# Nanobody variants against a PTS glucose/sucrose transporter subunit IIB

The nanobody covers a patch of helices, loops and a short strand on subunit IIB of a PTS glucose/sucrose transporter from Actinomycetes. This surface mixes small residues and exposed backbone with charged and hydrophobic side chains.

Target sequence, possibly one domain of the protein: MTTAQPAPPYPGDKYQATAAVLRDLLGGSGNITALEHCVTRLRLSLTERSLVNDTALRDHPAVLGVLERDTFQIIVGPAAVAPLTAALRHLLGPDADS

Starting nanobody: QVQLVESGGGVVQPGRSLRLSCAASGFTFSDTNMGWYRQAPGKQRELVASIQVGTGSTNYADSVKGRFTISRDNSKNTMYLQMNSLKPEDTAVYYCAKFFFRSGRLHQYWGQGTQVTVSS

A model of the two together, with the target as the first chain:
């Protein structure tokens, strides 16, 4: 396609690829209504819990654990959490009116 | 400005099919996650199906899996919902939506909706 350009200011292709897989396993963009992170965890709000592919999510190499308390939480570890959150926010839909 | 225009709704008997269309303009269609929602009388709007950029992956509510298919045609800036084996429970206004994420939260633009009525 186009010659890429790439020096993205965010994580490289592996975090983008992992984020795309996690988005899909979490039921896609319309299912994820909020996203934050802590030191080691993604914290998500979901509209339809049944859209999550639980088995595939828990088996994914980037996922160290899943917790469900007040939010849906995915443990990914301290090195991955910030770049993965950034990649996931980008894939969930950049601002429409730029 | 973003415009989403749904069409293809109508009144049909149970077991029949309809295809909904969403004509889109005012944004880069091929780079946008999109979906269909529906709202039955007295109920909250619910996500029915979505289609993701990049992978083209699709997601469906359990109540429509195997019966509904979402697709997009980027050359026509149009998203579709093929609805087969329709049931009275599918009666609702169906809305096309595009998604964007701002300040850690999902936002949507919506079309005006198209009515689907399934009755015997």
């Amino acid at each position: 396609m186009t010659t890429a350009q790439p020096a993205p200011p965010y994580p490289g292709d592996k975090y983008q690829a992992t984020a795309a897989v996690l988005r899909d396993l979490l039921g896609g963009s319309g299912n994820i209504t909020a996203l934050e992170h802590c030191v080691t965890r993604l914290r998500l709000s979901l509209t339809e819990r049944s859209l999550v592919n639980d088995t595939a999510l828990r088996d994914h190499p980037a996922v160290l654990g899943v917790l469900e308390r007040d939010t849906f939480q995915i443990i990914v570890g301290p090195a991955a959490v910030a770049p993965l959150t950034a990649a996931l926010r980008h894939l969930l839909g950049p601002d429409a009116d730029s | 400005q973003v415009q989403l225009v749904e069409s293809g709704g109508g009144v049909v008997q149970p077991g029949r099919s309809l295809r909904l269309s969403c004509a889109a303009s005012g944004f880069t269609f091929s780079d946008t996650n999109m979906g269909w929602y529906r709202q039955a009388p007295g109920k909250q709007r619910e996500l029915v199906a979505s289609i993701q950029v990049g992978t083209g992956s699709t997601n469906y509510a359990d109540s429509v899996k195997g019966r509904f298919t979402i697709s997009r045609d980027n050359s026509k800036n149009t998203m579709y919902l093929q609805m087969n084996s329709l049931k009275p429970e599918d009666t609702a206004v169906y809305y096309c939506a595009k998604f964007f994420f701002r300040s850690g939260r999902l936002h949507q633009y919506w079309g005006q909706g198209t009515q689907v009525t399934v009755s015997s």

All structures and effects on binding described here come from computer modelling, with nothing measured in the laboratory. Residues are numbered sequentially along each chain, without an antibody numbering scheme. Each step makes substitutions in the incumbent, the best nanobody so far, and is judged against it.

## Step 1

Q: Binder Arg102, in CDR3, forms a salt bridge with target Asp95. What does changing arginine 102 to lysine do?

A: The variant is a far poorer predicted binder, with no reliable placement on the target. Since the charge is preserved, arginine's reach or its broad guanidinium group may matter.

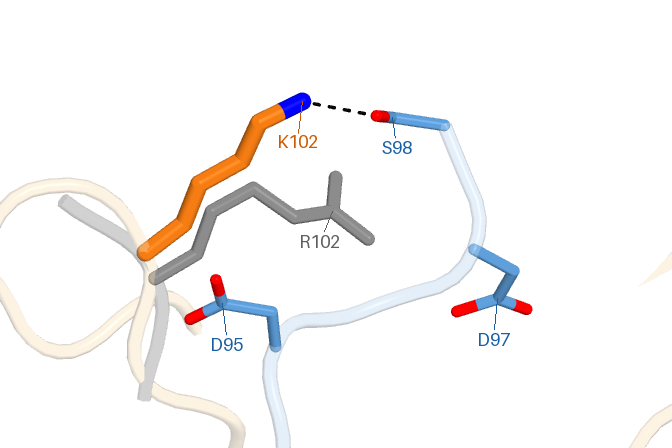
Arginine 102 to lysine near target Asp95, with the old side chain gray, the new one orange and target residues blue. In every panel, a dashed line is a polar contact in that particular model; the text goes by what most predictions agree on, which may be fewer bonds.

## Step 2

Q: Target Asp95 lies against binder Phe100 and pairs with binder Arg102. How does phenylalanine 100 to valine fare alongside arginine 102 to glutamate?

A: Together they give a much poorer predicted binder whose position is uncertain. Glutamate could repel the target aspartate, though neither substitution is tested alone.

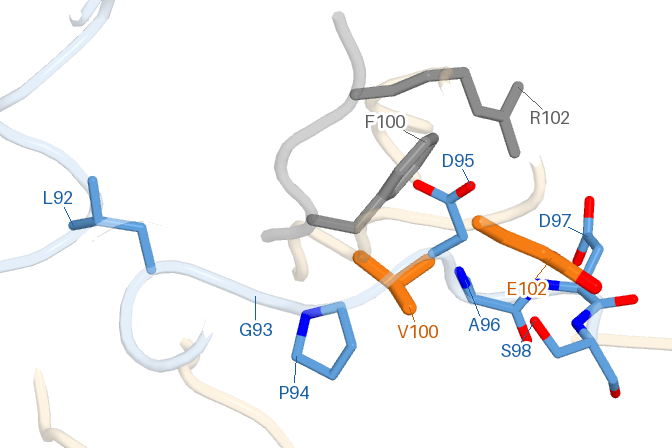
Phenylalanine 100 to valine and arginine 102 to glutamate, overlaid on the incumbent's pose near target Asp95.

## Step 3

Q: In CDR3, Phe99 rests on target Ser29 and Gly30, while Gly104 shares a backbone hydrogen bond with target Leu35. What follows from phenylalanine 99 to tyrosine plus glycine 104 to tyrosine?

A: This is a poorer predicted binder. Both positions keep their contacts, and Tyr104 also meets target Glu36 and Arg89. Other contacts shift: binder Phe101 loses target Ala34, and binder Leu106 trades target Gly30 for Ser29 and Leu92. The added bulk may disturb how the loop sits.

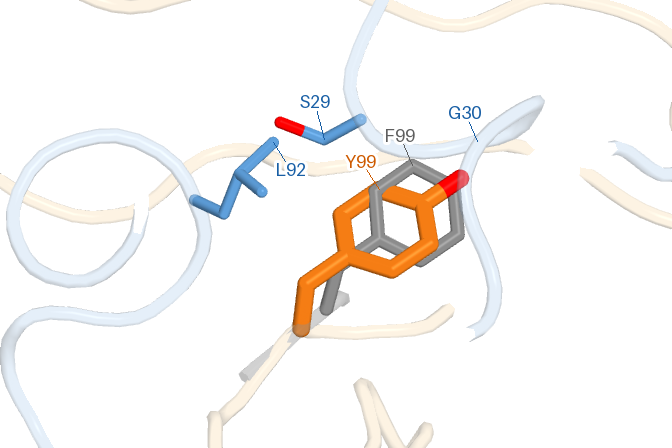
Phenylalanine 99 to tyrosine beside target Ser29, Gly30 and Leu92.

## Step 4

Q: Ser57 in CDR2 grazes target Asp24, and binder Phe100 leans on target Asp95. What about serine 57 to lysine with phenylalanine 100 to tyrosine?

A: A far poorer predicted binder results. No dependable complex emerges, so contacts cannot show which substitution is responsible.

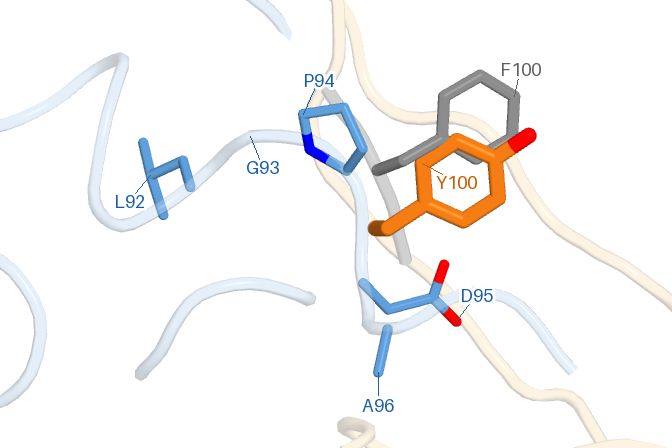
Phenylalanine 100 to tyrosine beside target Gly93, Pro94 and Asp95.

## Step 5

Q: Gln52 in CDR2 touches target Arg23 and Gly28 and hydrogen-bonds to the target's Ser29 backbone, while binder Arg102 pairs with target Asp95. How do glutamine 52 to leucine and arginine 102 to glutamate perform?

A: They make a poorer predicted binder, without a trustworthy pose. Leucine's side chain cannot hydrogen-bond and glutamate reverses a charge, so either could contribute.

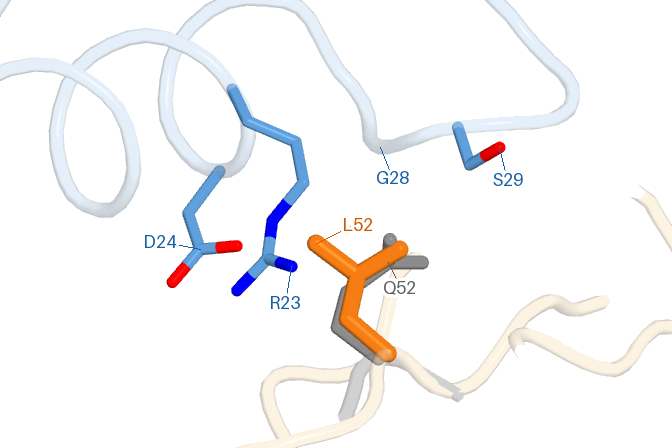
Glutamine 52 to leucine, overlaid on the incumbent's pose near target Arg23 and Ser29.

## Step 6

Q: Binder Gln52 meets target Arg23, Gly28 and Ser29, and binder Phe100 meets target Asp95. What comes of glutamine 52 to tyrosine with phenylalanine 100 to valine?

A: The design is a much poorer predicted binder and cannot be placed with confidence. Tyrosine might crowd the target surface, but the pairing leaves the cause open.

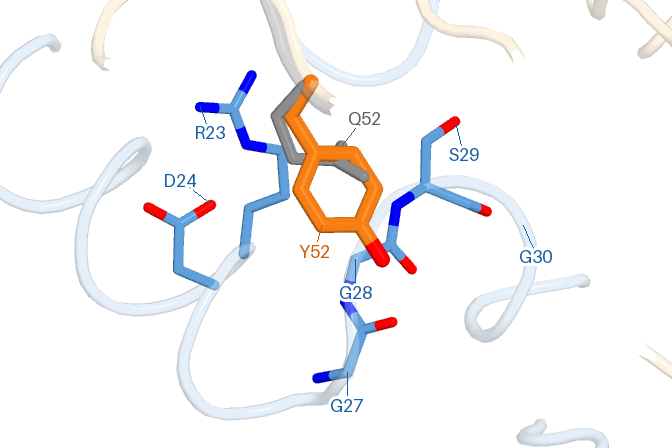
Glutamine 52 to tyrosine, overlaid on the incumbent's pose near target Arg23, Gly28 and Ser29.

## Step 7

Q: Binder Ser57 brushes target Asp24, and Arg105 in CDR3 skims target Thr33 and Ala34. What is the effect of serine 57 to arginine plus arginine 105 to lysine?

A: The pair yields a far poorer predicted binder with an unresolved pose. Placing a positive charge near target Asp24 brings no evident benefit here or in step 4, although a second substitution clouds both cases.

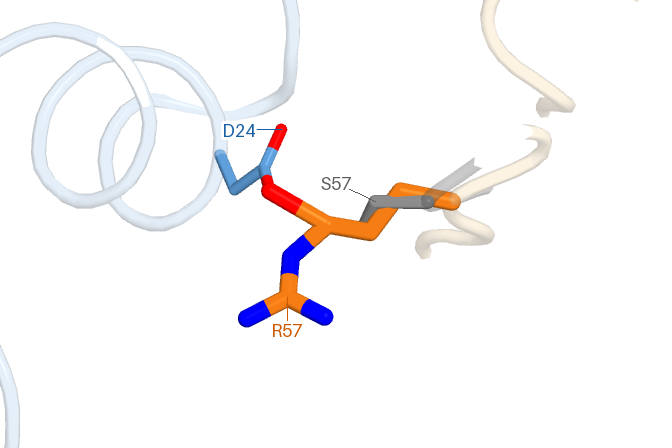
Serine 57 to arginine beside target Asp24.

## Step 8

Q: Binder Arg105 has only marginal contact with target Thr33 and Ala34. What does arginine 105 to leucine do alone?

A: It produces a much poorer predicted binder that lacks a convincing pose. Such light contacts do not explain the loss; perhaps arginine supports the shape of CDR3.

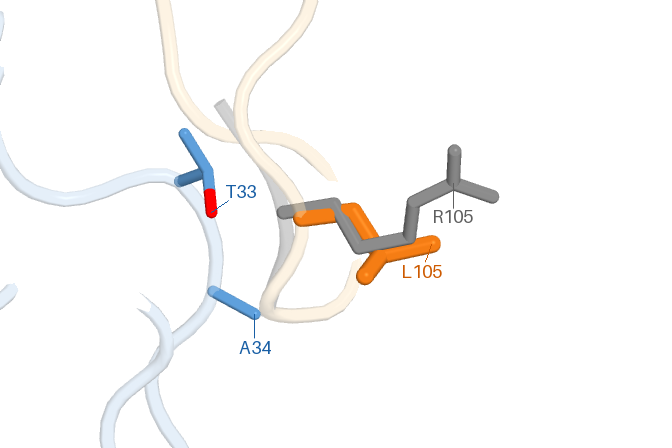
Arginine 105 to leucine beside target Thr33 and Ala34.

## Step 9

Q: Neither Asp31 nor Thr32 in CDR1 touches the target consistently. How do aspartate 31 to asparagine and threonine 32 to serine fare?

A: The variant is a better predicted binder and becomes the incumbent, carrying both substitutions forward. Asn31 just reaches target Pro94, while Ser32 has no regular contact. Removing a negative charge near the target loop bearing Asp95 may help, but neither substitution can take sole credit.

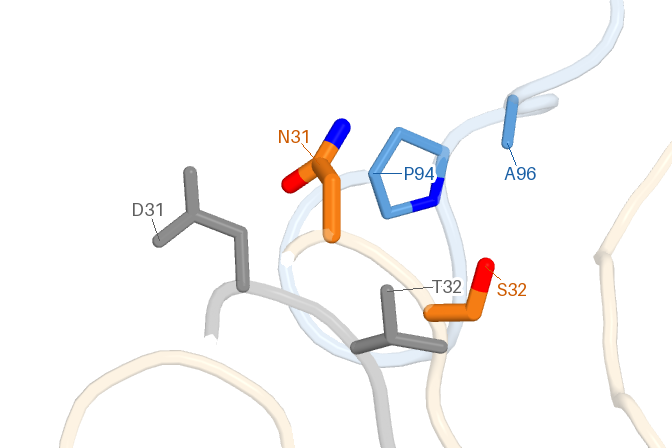
Aspartate 31 to asparagine and threonine 32 to serine, with target Pro94 and Ala96.

## Step 10

Q: Ser50 in CDR2 lightly contacts target Gly27, Gly28 and Ser29. What happens on changing serine 50 to leucine?

A: The result is a far poorer predicted binder of uncertain orientation. This glycine-rich stretch may approach too closely to leave room for leucine.

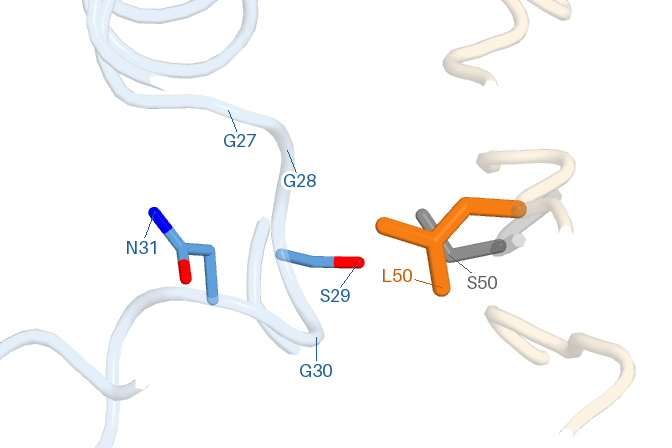
Serine 50 to leucine facing target Gly27, Gly28 and Ser29.

## Step 11

Q: Thr28 in CDR1 has no lasting target contact. Leu106 in CDR3 nestles against target Gly30, Ile32 and Thr33, sharing a backbone hydrogen bond with the last. What about threonine 28 to tryptophan with leucine 106 to tryptophan?

A: This nanobody is a much poorer predicted binder, and its pose is unreliable. Crowding at position 106 seems the likelier cause, though it is not isolated.

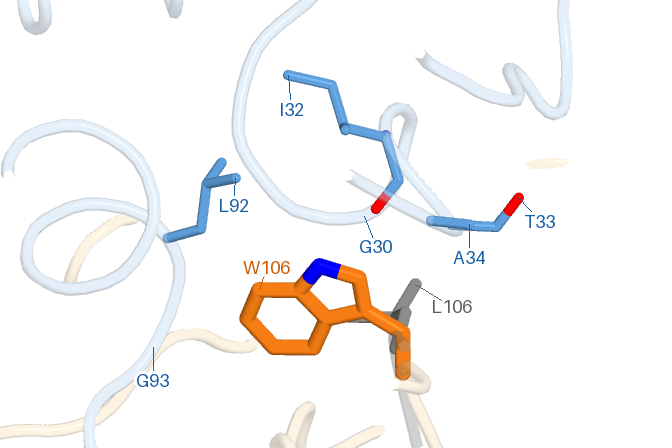
Leucine 106 to tryptophan, overlaid on the incumbent's pose near target Gly30, Ile32 and Thr33.

## Step 12

Q: In this incumbent, Gln52 lies against target Arg23. How does glutamine 52 to tyrosine behave by itself?

A: It gives a far poorer predicted binder with no well-defined complex. The rigid ring may not fit where a slender, flexible side chain does.

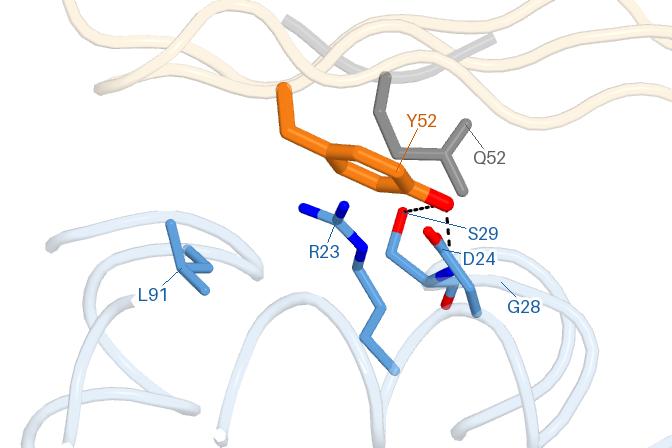
Glutamine 52 to tyrosine among target Arg23, Ser29 and Leu91.

## Step 13

Q: The ring of binder Phe100 rests against target Asp95. What follows from phenylalanine 100 to serine?

A: A far better predicted binder emerges and takes over as the incumbent. Ser100 itself makes no persistent target contact, but binder Lys98 gains a salt bridge with target Asp95, and binder Asn31 settles against target Pro94. Binder Phe101 gives up its contact with target Arg89 and its backbone bond to target Gly93. Removing the ring plausibly lets the aspartate reach a charged partner that suits it better.

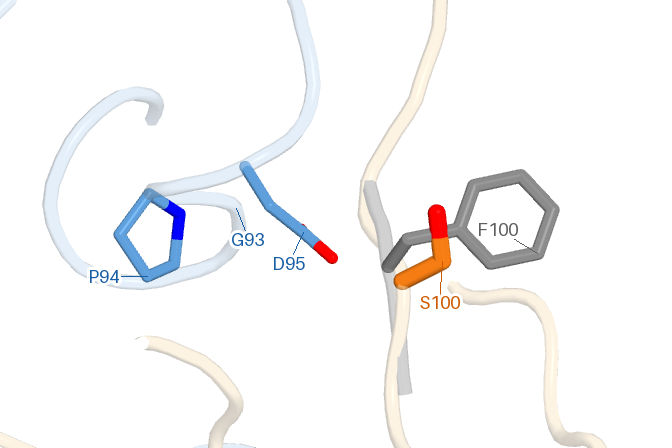
Phenylalanine 100 to serine beside target Gly93, Pro94 and Asp95.

## Step 14

Q: Val53 in CDR2 sits on target Pro94, while binder Leu106 contacts target Gly30 and Thr33. How do valine 53 to tyrosine and leucine 106 to isoleucine perform?

A: They yield a much poorer predicted binder. Ile106 keeps leucine's contacts, including the backbone bond, and Tyr53 stays on target Pro94 while adding a hydrogen bond to target His90. However, both contacts gained in step 13 disappear, which may outweigh the additions here and elsewhere.

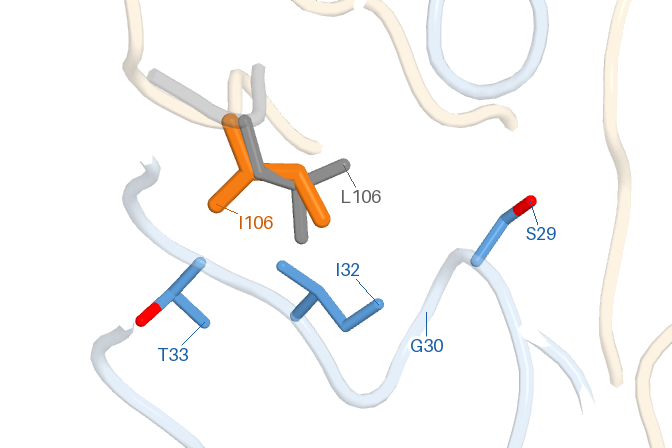
Leucine 106 to isoleucine beside target Gly30, Ile32 and Thr33.

## Step 15

Q: Asn33 in CDR1 hydrogen-bonds to target Ser29 and to the backbone of target Leu91 and Leu92. What does asparagine 33 to leucine do?

A: The variant is a far poorer predicted binder, with no credible pose. Leucine is similar in size but lacks the amide, so it probably leaves those polar groups without a partner.

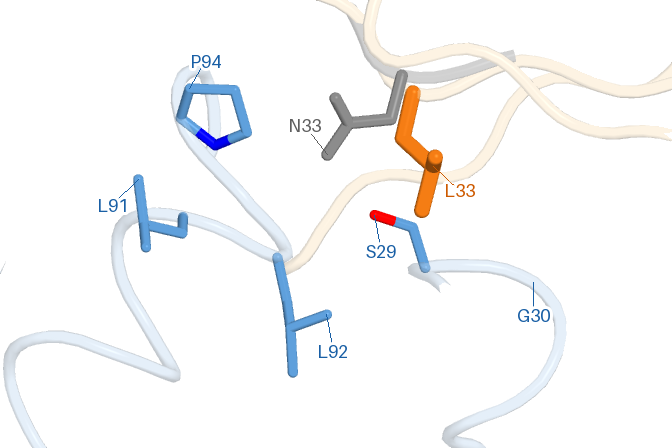
Asparagine 33 to leucine, overlaid on the incumbent's pose near target Ser29, Leu91 and Leu92.

## Step 16

Q: Binder Val53 presses against target Pro94. What is the effect of valine 53 to threonine?

A: Swapping a methyl for a hydroxyl leaves a much poorer predicted binder that cannot be positioned reliably. The proline contact alone does not explain so large a drop.

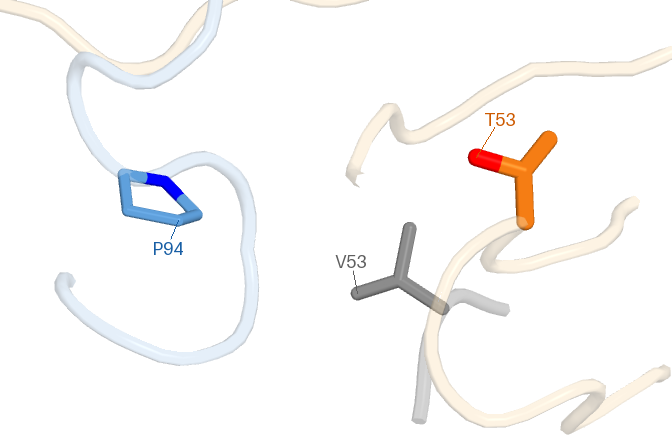
Valine 53 to threonine beside target Pro94.

## Step 17

Q: Binder Gln52 now touches target Arg23 and hydrogen-bonds to target Ser29. How does glutamine 52 to tyrosine fare with Ser100 in the nanobody?

A: Once again it is a far poorer predicted binder with a doubtful pose. The same result in different backgrounds suggests a local problem with fitting the ring.

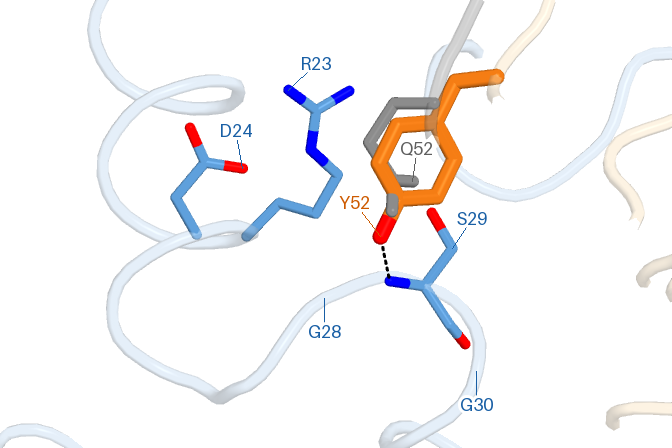
Glutamine 52 to tyrosine near target Arg23, Asp24 and Ser29.

## Step 18

Q: Phe101 in CDR3 tucks against target Ala34, Leu35 and Leu92. What comes of phenylalanine 101 to isoleucine?

A: This makes a much poorer predicted binder, and no clear bound arrangement appears. Hydrophobicity alone seems insufficient, as the patch may need the ring's length and flat face.

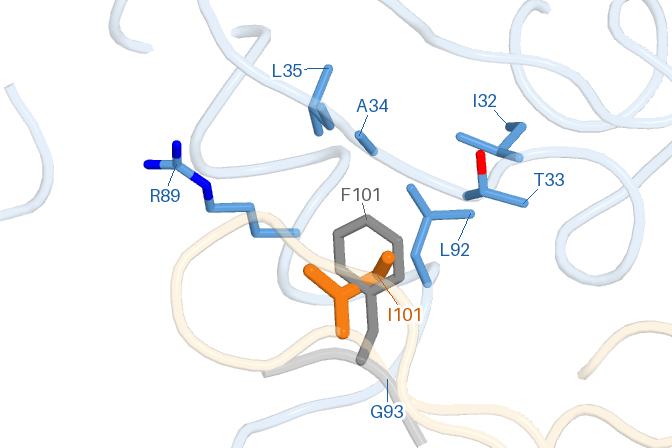
Phenylalanine 101 to isoleucine among target Ala34, Leu35 and Leu92.

## Step 19

Q: Binder Gln52 engages target Arg23 and Ser29, and binder Val53 covers target Pro94. What about glutamine 52 to glutamate with valine 53 to serine?

A: The variant is a comparable predicted binder, so the incumbent stays. Glu52 forms a salt bridge with target Arg23 and hydrogen-bonds to target Ser29, but lies near the like charge of target Asp24. Ser53 scarcely reaches target Pro94, which binder Asn31 no longer rests on, and framework Leu47 loses target Asn31. Gains and losses may roughly cancel.

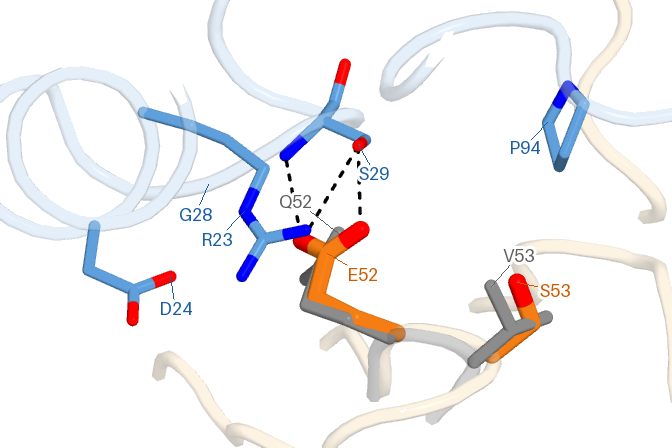
Glutamine 52 to glutamate and valine 53 to serine, with target Arg23, Asp24, Ser29 and Pro94.

## The best design and what the target favors

The incumbent from step 13 ranks highest and is a far better predicted binder than the start. It carries aspartate 31 to asparagine, threonine 32 to serine and phenylalanine 100 to serine.

Final nanobody: QVQLVESGGGVVQPGRSLRLSCAASGFTFSNSNMGWYRQAPGKQRELVASIQVGTGSTNYADSVKGRFTISRDNSKNTMYLQMNSLKPEDTAVYYCAKFSFRSGRLHQYWGQGTQVTVSS

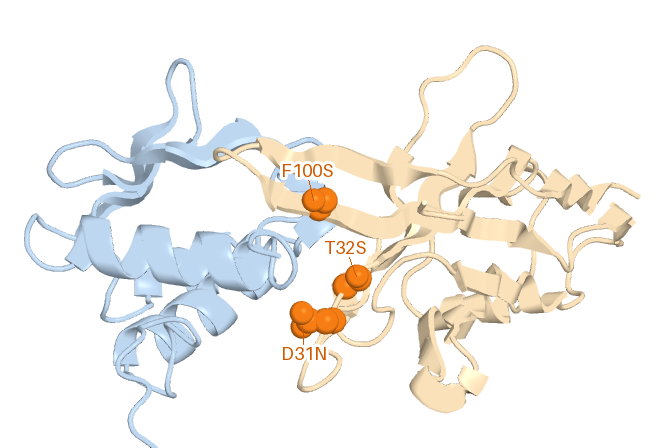
The final complex, with the target pale blue, the binder pale orange and side chains that differ from the start as orange spheres.

Around target Pro94 and Asp95, the predictions favor mostly polar partners and room for them to approach. In the final model, binder Lys98 and Ser32 meet the aspartate through a salt bridge and a hydrogen bond, while binder Asn31 and Val53 rest on the proline. A small serine at binder position 100 is preferred to phenylalanine.

Along the target strand, they favor CDR3 backbone hydrogen bonds from Gly104 and Leu106, with an aromatic Phe101 on the neighboring hydrophobic patch. Near target Ser29, the preferred binder residues are Phe99, the hydrogen-bonding amide of Asn33, a small Ser50 and a slender polar side chain at 52: glutamine, or glutamate when paired with Ser53.

The predictions argue against tyrosine at binder position 52, leucine at 33 or 50, threonine at 53 and isoleucine at 101. They also favor keeping binder Arg102 and Arg105, although neither is a main contact in the final model. Similar chemistry does not make a substitution safe on this surface, and variants that gain contacts through added bulk can still be poorer predicted binders.